The target is a peptidoglycan binding-like domain-containing protein from Calothrix.

Target sequence: MLTTAINVMPTLSIHSQGDAVMLLQKMLLYFGYLTCDRITGYYGSITDMAVRNFQTDQGLVSDGVVNDETWQSLIAKLPIPC

Starting minibinder sequence: SSKLERFYENMRELLVRLLEDEENPEEEAAAAVEELREAGSAEEFERRLIAFFERHPGAADPEDREQLIAQFRRAWRKYREEELQ

The two are predicted to dock like this:
Amino acid sequence: MLTTAINVMPTLSIHSQGDAVMLLQKMLLYFGYLTCDRITGYYGSITDMAVRNFQTDQGLVSDGVVNDETWQSLIAKLPIPC
Amino acid sequence: SSKLERFYENMRELLVRLLEDEENPEEEAAAAVEELREAGSAEEFERRLIAFFERHPGAADPEDREQLIAQFRRAWRKYREEELQ
Repeated sequence: MLTTAINVMPTLSIHSQGDAVMLLQKMLLYFGYLTCDRITGYYGSITDMAVRNFQTDQGLVSDGVVNDETWQSLIAKLPIPC
Repeated sequence: SSKLERFYENMRELLVRLLEDEENPEEEAAAAVEELREAGSAEEFERRLIAFFERHPGAADPEDREQLIAQFRRAWRKYREEELQ
């Protein structure tokens, strides 16, 4: 269930690093918020800008903090598996 | 209230962070955003943003600078067009 998956996702922000940041960056690239190969595993200024743009487009608080609401919105945009 | 206004506020906050080693980062970021806000086209916006990074060479590494400029230009164009609709 998407809600259950969201509940286990870490909160990410500037300077976060690791696999969850790589997942975030892949999703942002897929949705067109990142360009080129910025799948670095490090949440720098480029990732922060991409997250803020996504949050703005979704009507979320645009603060560059990937919390449960932001994860929920990201996951909701993924294609439904068949 | 608009996505374009939120973009400018987000841009200002990011620029403050990039200018953290300078004496007056909030004032310089605000001035830069006001200059960028006056751009009449995406090309002019990009040109003004390039000039900002030339005035502040320590704000971003050259490779990050190029990608930040591209992301800001793309977002600005999108939100500007949405506002005009």

Every structure and effect described here is a computed prediction, not a measurement.

## Step 1: Position 6

The first replacement is Arg6→Ile, in helix 1 of the binder, where arginine lies against the target's Thr56 and Ser62. Predicted affinity is higher, and this becomes the best design so far. Isoleucine keeps only the Thr56 contact. A compact nonpolar side chain probably suits threonine's methyl group better than a long, charged one.

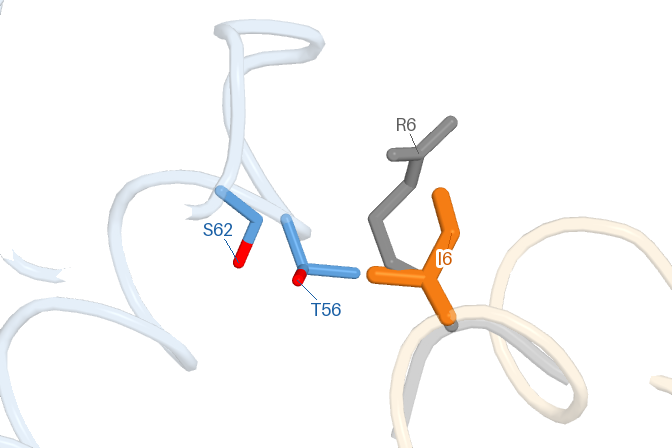
Arg6→Ile beside target Thr56 and Ser62, with the old side chain gray, the new one orange and target residues blue. In every panel, a dashed line is a polar contact in that particular model; the text counts only contacts that most of the models share.

## Step 2: Position 71

In helix 4, Gln71→Glu alters a residue that hydrogen-bonds to the backbone of target Ile46. Predicted affinity is about the same, so glutamine stays. Glutamate bonds to target Thr35 instead and touches Met49, apparently an even exchange.

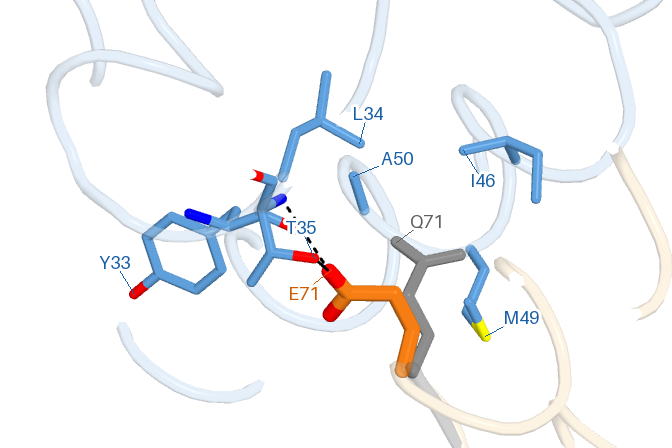
Gln71→Glu near target Thr35, Ile46 and Met49.

## Step 3: Positions 17, 63 and 72

Arg17→Glu/Glu63→Ala/Phe72→Trp changes three contacts. On the target, Arg17 touches Ile14 and pairs with Asp48 despite the nearby positive Arg52; Glu63 pairs with Arg38; and Phe72 rests on Met49. The variant is predicted to bind worse and is set aside. Both salt bridges disappear, although Ala63 bonds to Arg38 through its backbone and Trp72 still meets Met49. The lost charge pairs may be responsible, but their effects cannot be separated here.

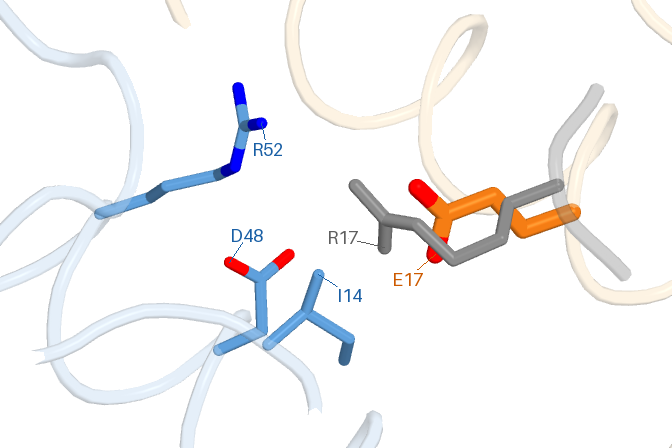
Arg17→Glu near target Ile14, Asp48 and Arg52.

## Step 4: Positions 10, 13 and 68

Next comes Asn10→Leu/Glu13→Tyr/Leu68→Phe. Asn10 hydrogen-bonds to the target's Arg52 and Ser62, Glu13 forms a salt bridge with Arg52, and Leu68 sits against Ser45 and Ile46. Predicted affinity is far lower, and the variant is dropped. No reliable binding arrangement emerges. Stripping Arg52 of two polar partners could be costly, as could the extra bulk at 68.

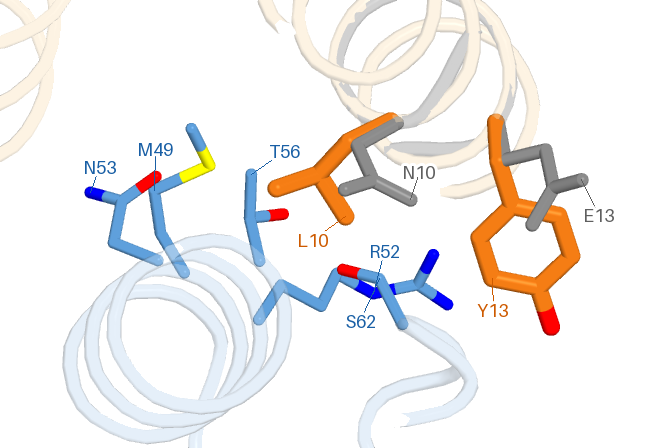
Asn10→Leu/Glu13→Tyr laid onto the earlier design's pose, near target Arg52 and Ser62.

## Step 5: Positions 75, 78 and 79

Ala75→Val/Lys78→Val/Tyr79→Glu reworks the end of helix 4. Ala75 grazes target Asn53, Lys78 pairs with Asp57, and Tyr79 covers Thr56 while bonding to Asp57 and the Asn53 backbone. This design is predicted to bind far worse and is discarded. Its position on the target is uncertain, but removing a positive charge and adding a negative one beside Asp57 is plausibly unfavorable.

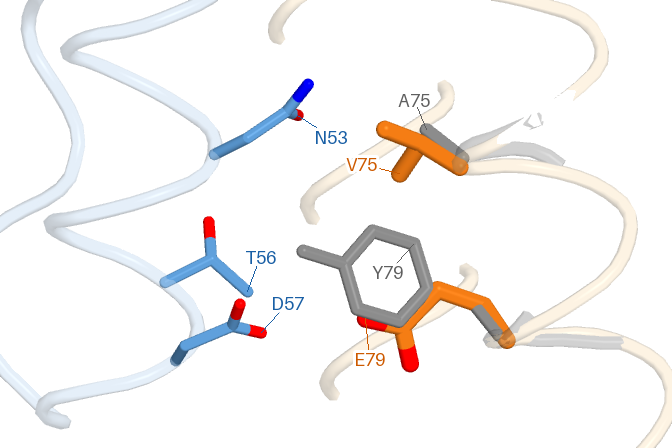
Ala75→Val/Tyr79→Glu laid onto the earlier design's pose, near target Asn53, Thr56 and Asp57.

## Step 6: Positions 10, 14 and 68

Asn10→Asp/Leu14→Ala/Leu68→Gly replaces the asparagine bonded to target Arg52 and Ser62, along with the leucines covering Met49 and Ser45/Ile46, respectively. Predicted affinity is much lower, leaving the best design so far unchanged. The complex cannot be modelled confidently. Trimming both leucines probably removes useful nonpolar surface, and glycine may also loosen the helix.

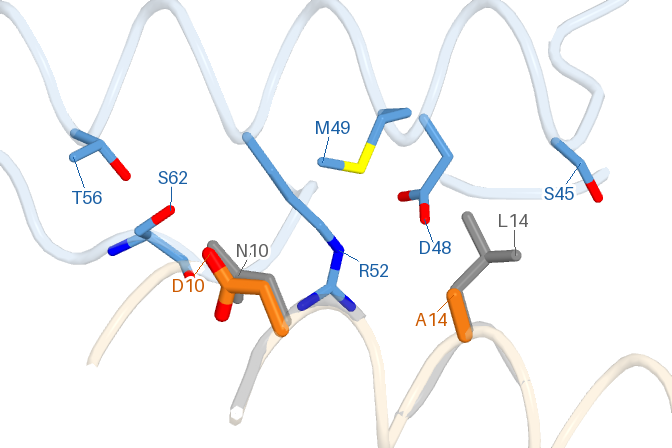
Asn10→Asp/Leu14→Ala laid onto the earlier design's pose, near target Met49, Arg52 and Ser62.

## Step 7: Position 72

Phe72→Asn exchanges the ring resting on target Met49 for a small amide. The result is predicted to bind better and becomes the best design so far. Asn72 still touches Met49, and the binder's Asn10 and Met11 now reach it too, while Gln67 gains a hydrogen bond to target Thr35. The smaller side chain may let both helices settle around the methionine.

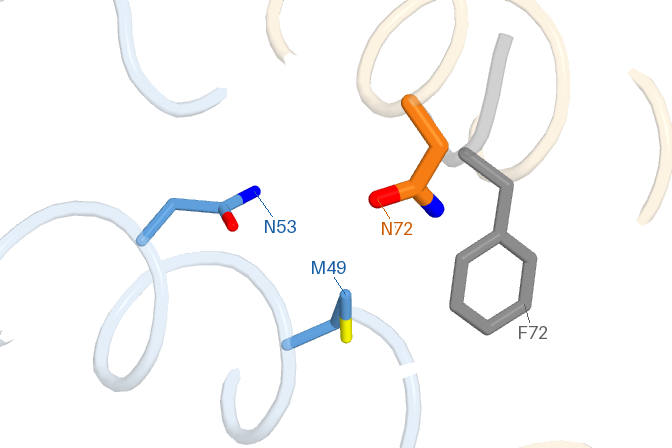
Phe72→Asn beside target Met49 and Asn53.

## Step 8: Position 14

Leu14→Phe enlarges a side chain lying against the target's Ser45 and Met49. Predicted affinity is far lower, so leucine remains. Phenylalanine retains both contacts, but binder residues Phe7, Asn10 and Met11 all lose touch with Met49. The ring seems to prop helix 1 away from the target.

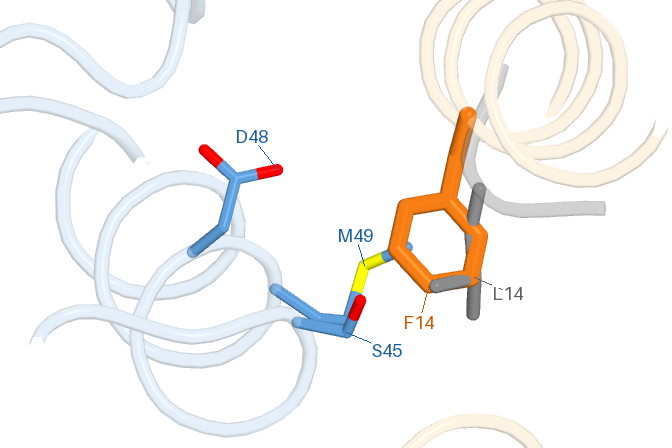
Leu14→Phe near target Ser45, Asp48 and Met49.

## Step 9: Position 17

Arg17→Glu, now made alone, reverses the charge of the residue that touches target Ile14 and pairs with Asp48. The variant is predicted to bind worse and is not kept. Glutamate only brushes Ile14 and Ser45. Exchanging attraction to Asp48 for a like charge is a likely cause, and may have contributed in step 3.

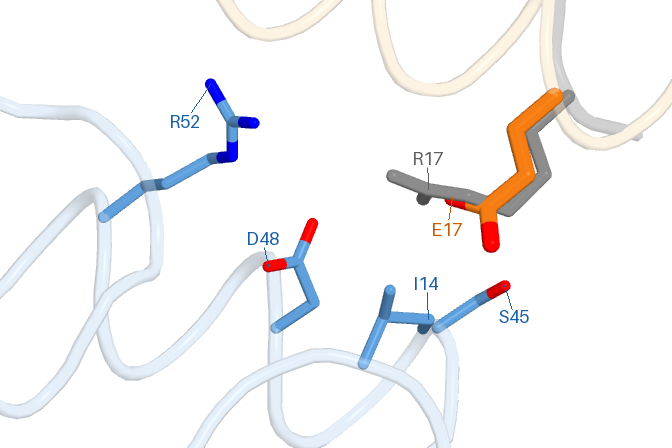
Arg17→Glu among target Ile14, Ser45, Asp48 and Arg52.

## Step 10: Positions 10, 68 and 74

In Asn10→Leu/Leu68→Ile/Arg74→Met, the outgoing asparagine touches target Met49 and bonds to Arg52 and Ser62, the leucine meets Ile46, and the arginine bonds to the Gly32 backbone. Predicted affinity is much lower, and none of the three is retained. Again there is no dependable pose. All three variants altering both Asn10 and Leu68 behave this way, which suggests that at least one matters without showing which.

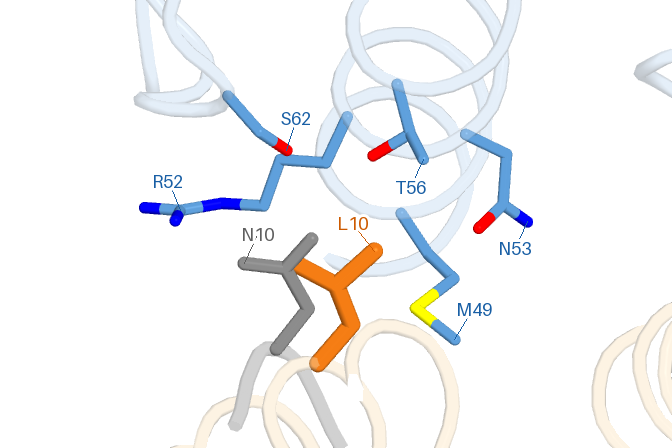
Asn10→Leu near target Met49, Arg52 and Ser62.

## Step 11: Position 63

Glu63→Asp shortens an acidic side chain paired with target Arg38. Predicted affinity hardly changes, and glutamate stays. Aspartate scarcely reaches Arg38, suggesting that this salt bridge contributes little.

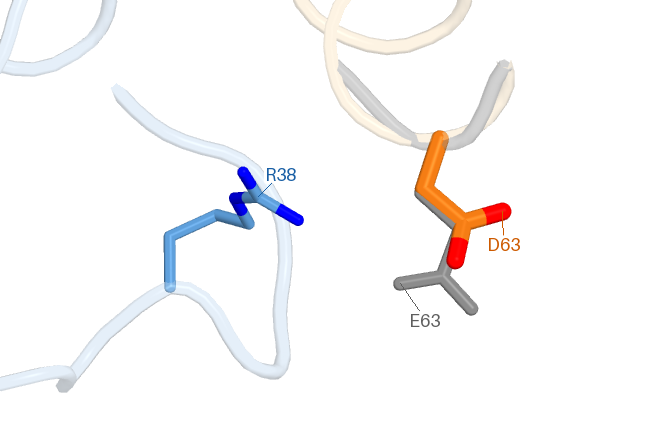
Glu63→Asp beside target Arg38.

## Step 12: Positions 17, 18 and 75

Arg17→Met/Leu18→Phe/Ala75→Val replaces the partner of target Ile14 and Asp48, plus two residues that only skim Ser45 and Asn53. This combination is predicted to bind far worse and is abandoned. Met17 touches Ile14 and Ser45, Phe18 meets Ser45, and Val75 meets Asn53. However, binder Ile6 leaves Thr56, and Phe7 and Asn10 leave Met49. Added bulk may be displacing helix 1, though no single replacement can be blamed.

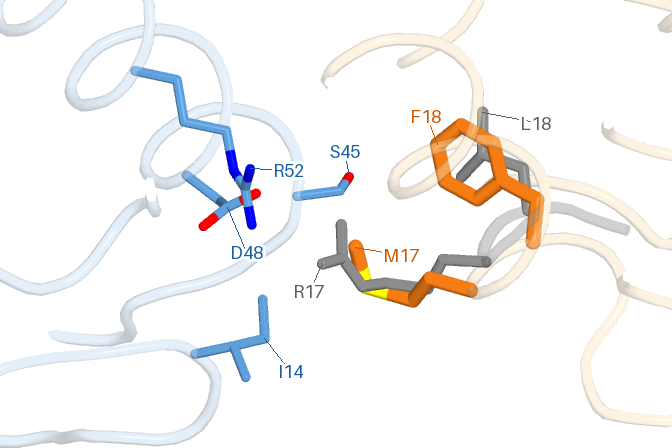
Arg17→Met/Leu18→Phe near target Ile14, Ser45 and Asp48.

## Step 13: Position 14

Leu14→Tyr returns to the leucine on target Ser45 and Met49. Predicted affinity is far lower, and leucine is retained. Tyrosine keeps only the Met49 contact, which binder Phe7 and Asn10 lose. As with phenylalanine, the site appears too tight for a ring.

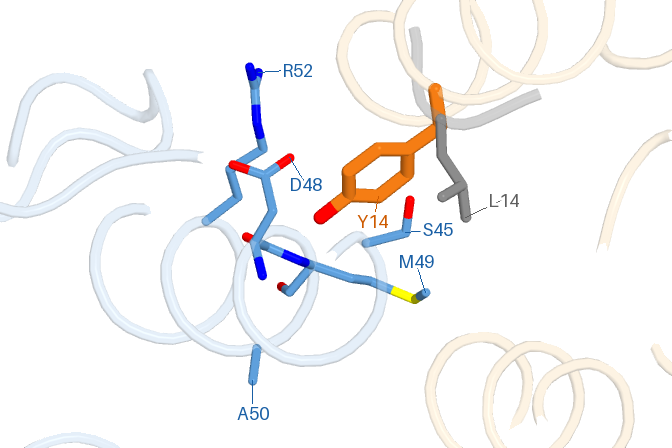
Leu14→Tyr near target Ser45, Asp48 and Met49.

## Step 14: Position 71

Gln71→His replaces the amide bonded to the backbone of target Ile46. The variant is predicted to bind about equally well, so the best design so far stands. Histidine touches Met49 and Ala50 and bonds to Asn53, while binder Phe7, Asn10 and Met11 lose Met49. Gains may offset losses, and this position seems to tolerate several polar side chains.

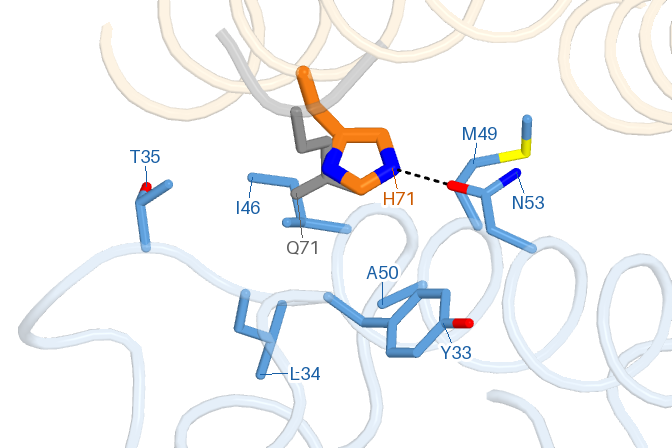
Gln71→His near target Ile46, Met49, Ala50 and Asn53.

## Step 15: Positions 17, 67 and 79

Arg17→Asn/Gln67→Glu/Tyr79→Phe spans both helices. On the target, Arg17 contacts Ile14 and Asp48, Gln67 bonds to Thr35 and the Cys36 backbone while touching Ile46, and Tyr79 covers Thr56 and bonds to Asp57 and the Asn53 backbone. Predicted affinity is higher, making this the best design so far.

Glu67 adds a bond to the Thr35 backbone and lies against Arg38, whose positive charge should suit it. Phe79 covers Asn53, Thr56 and Asp57 without a hydroxyl, and binder Lys3 gains a salt bridge to Asp57. Asn17 makes no persistent contact, so the Asp48 pairing is dispensable in this combination. The gain cannot be assigned to one replacement.

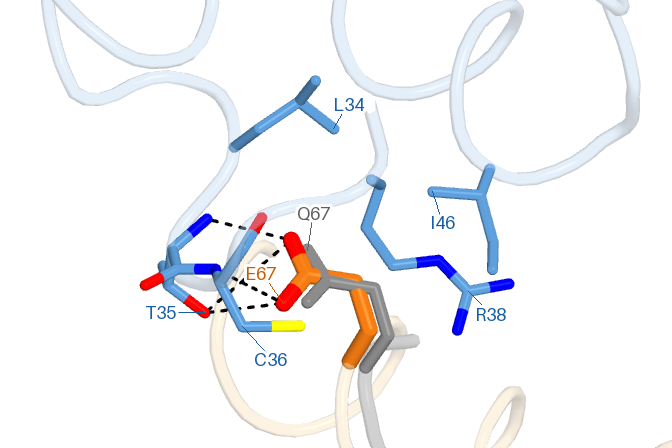
Gln67→Glu beside target Thr35, Cys36, Arg38 and Ile46.

## Step 16: Positions 6, 7 and 79

Ile6→Leu/Phe7→Arg/Phe79→Ile changes residues that touch, respectively, target Thr56, Met49 and Asn53, and the Asn53/Thr56/Asp57 patch. The variant is predicted to bind much worse and is set aside. Arg7 reaches Thr56 and pairs with Asp57, but binder Lys3 loses that pairing, Leu6 only grazes Thr56, and Ile79 has no lasting contact. Binder Asn10 and Met11 also leave Met49. Losing two aromatic surfaces probably outweighs the new salt bridge.

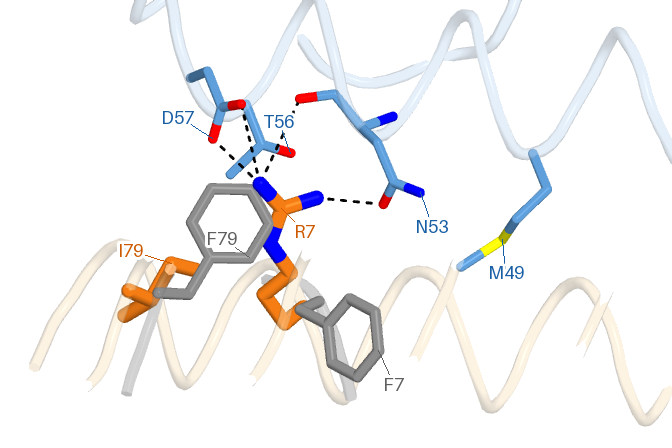
Phe7→Arg/Phe79→Ile near target Met49, Asn53, Thr56 and Asp57.

## What the target favors

The best design overall comes from step 15 and carries Arg6→Ile/Arg17→Asn/Gln67→Glu/Phe72→Asn/Tyr79→Phe. It is predicted to bind far better than the starting design, with a confidently modelled interface.

Final sequence: SSKLEIFYENMRELLVNLLEDEENPEEEAAAAVEELREAGSAEEFERRLIAFFERHPGAADPEDREELIAQNRRAWRKFREEELQ

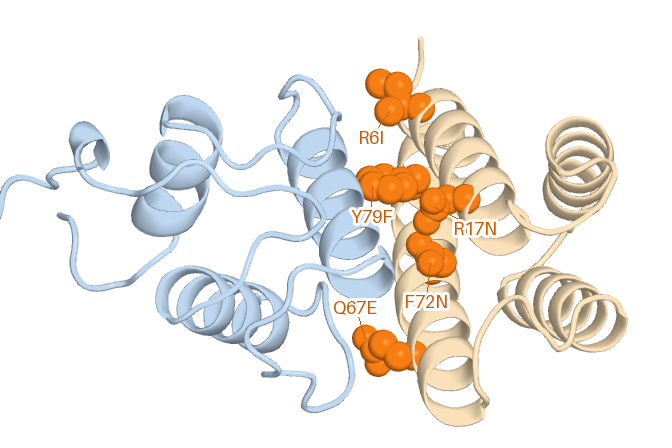
The final complex, with the target pale blue, the binder pale orange and side chains that differ from the start as orange spheres.

The predictions favor a close fit around target Met49, supplied by the binder's Phe7, Asn10, Met11, Leu14 and Asn72. Single replacements support leucine over an aromatic ring at 14, a small amide over phenylalanine at 72, and isoleucine over arginine at 6, against target Thr56.

Other preferences rest on combined replacements and modelled contacts. They point to nonpolar Leu68 on target Ile46, an aromatic ring at 79 over Asn53 and Thr56, and hydrogen bonding from Asn10 to Arg52 and Ser62. Complementary charges surround these contacts: binder Glu13 faces target Arg52, Asp64 and Glu67 face Arg38, and Lys3 and Lys78 face Asp57. Binder positions 63 and 71 appear more forgiving.

The predictions argue against glutamate at 17 near target Asp48, against removing Asn10 and Leu68 together, and against added bulk that draws helix 1 away from Met49.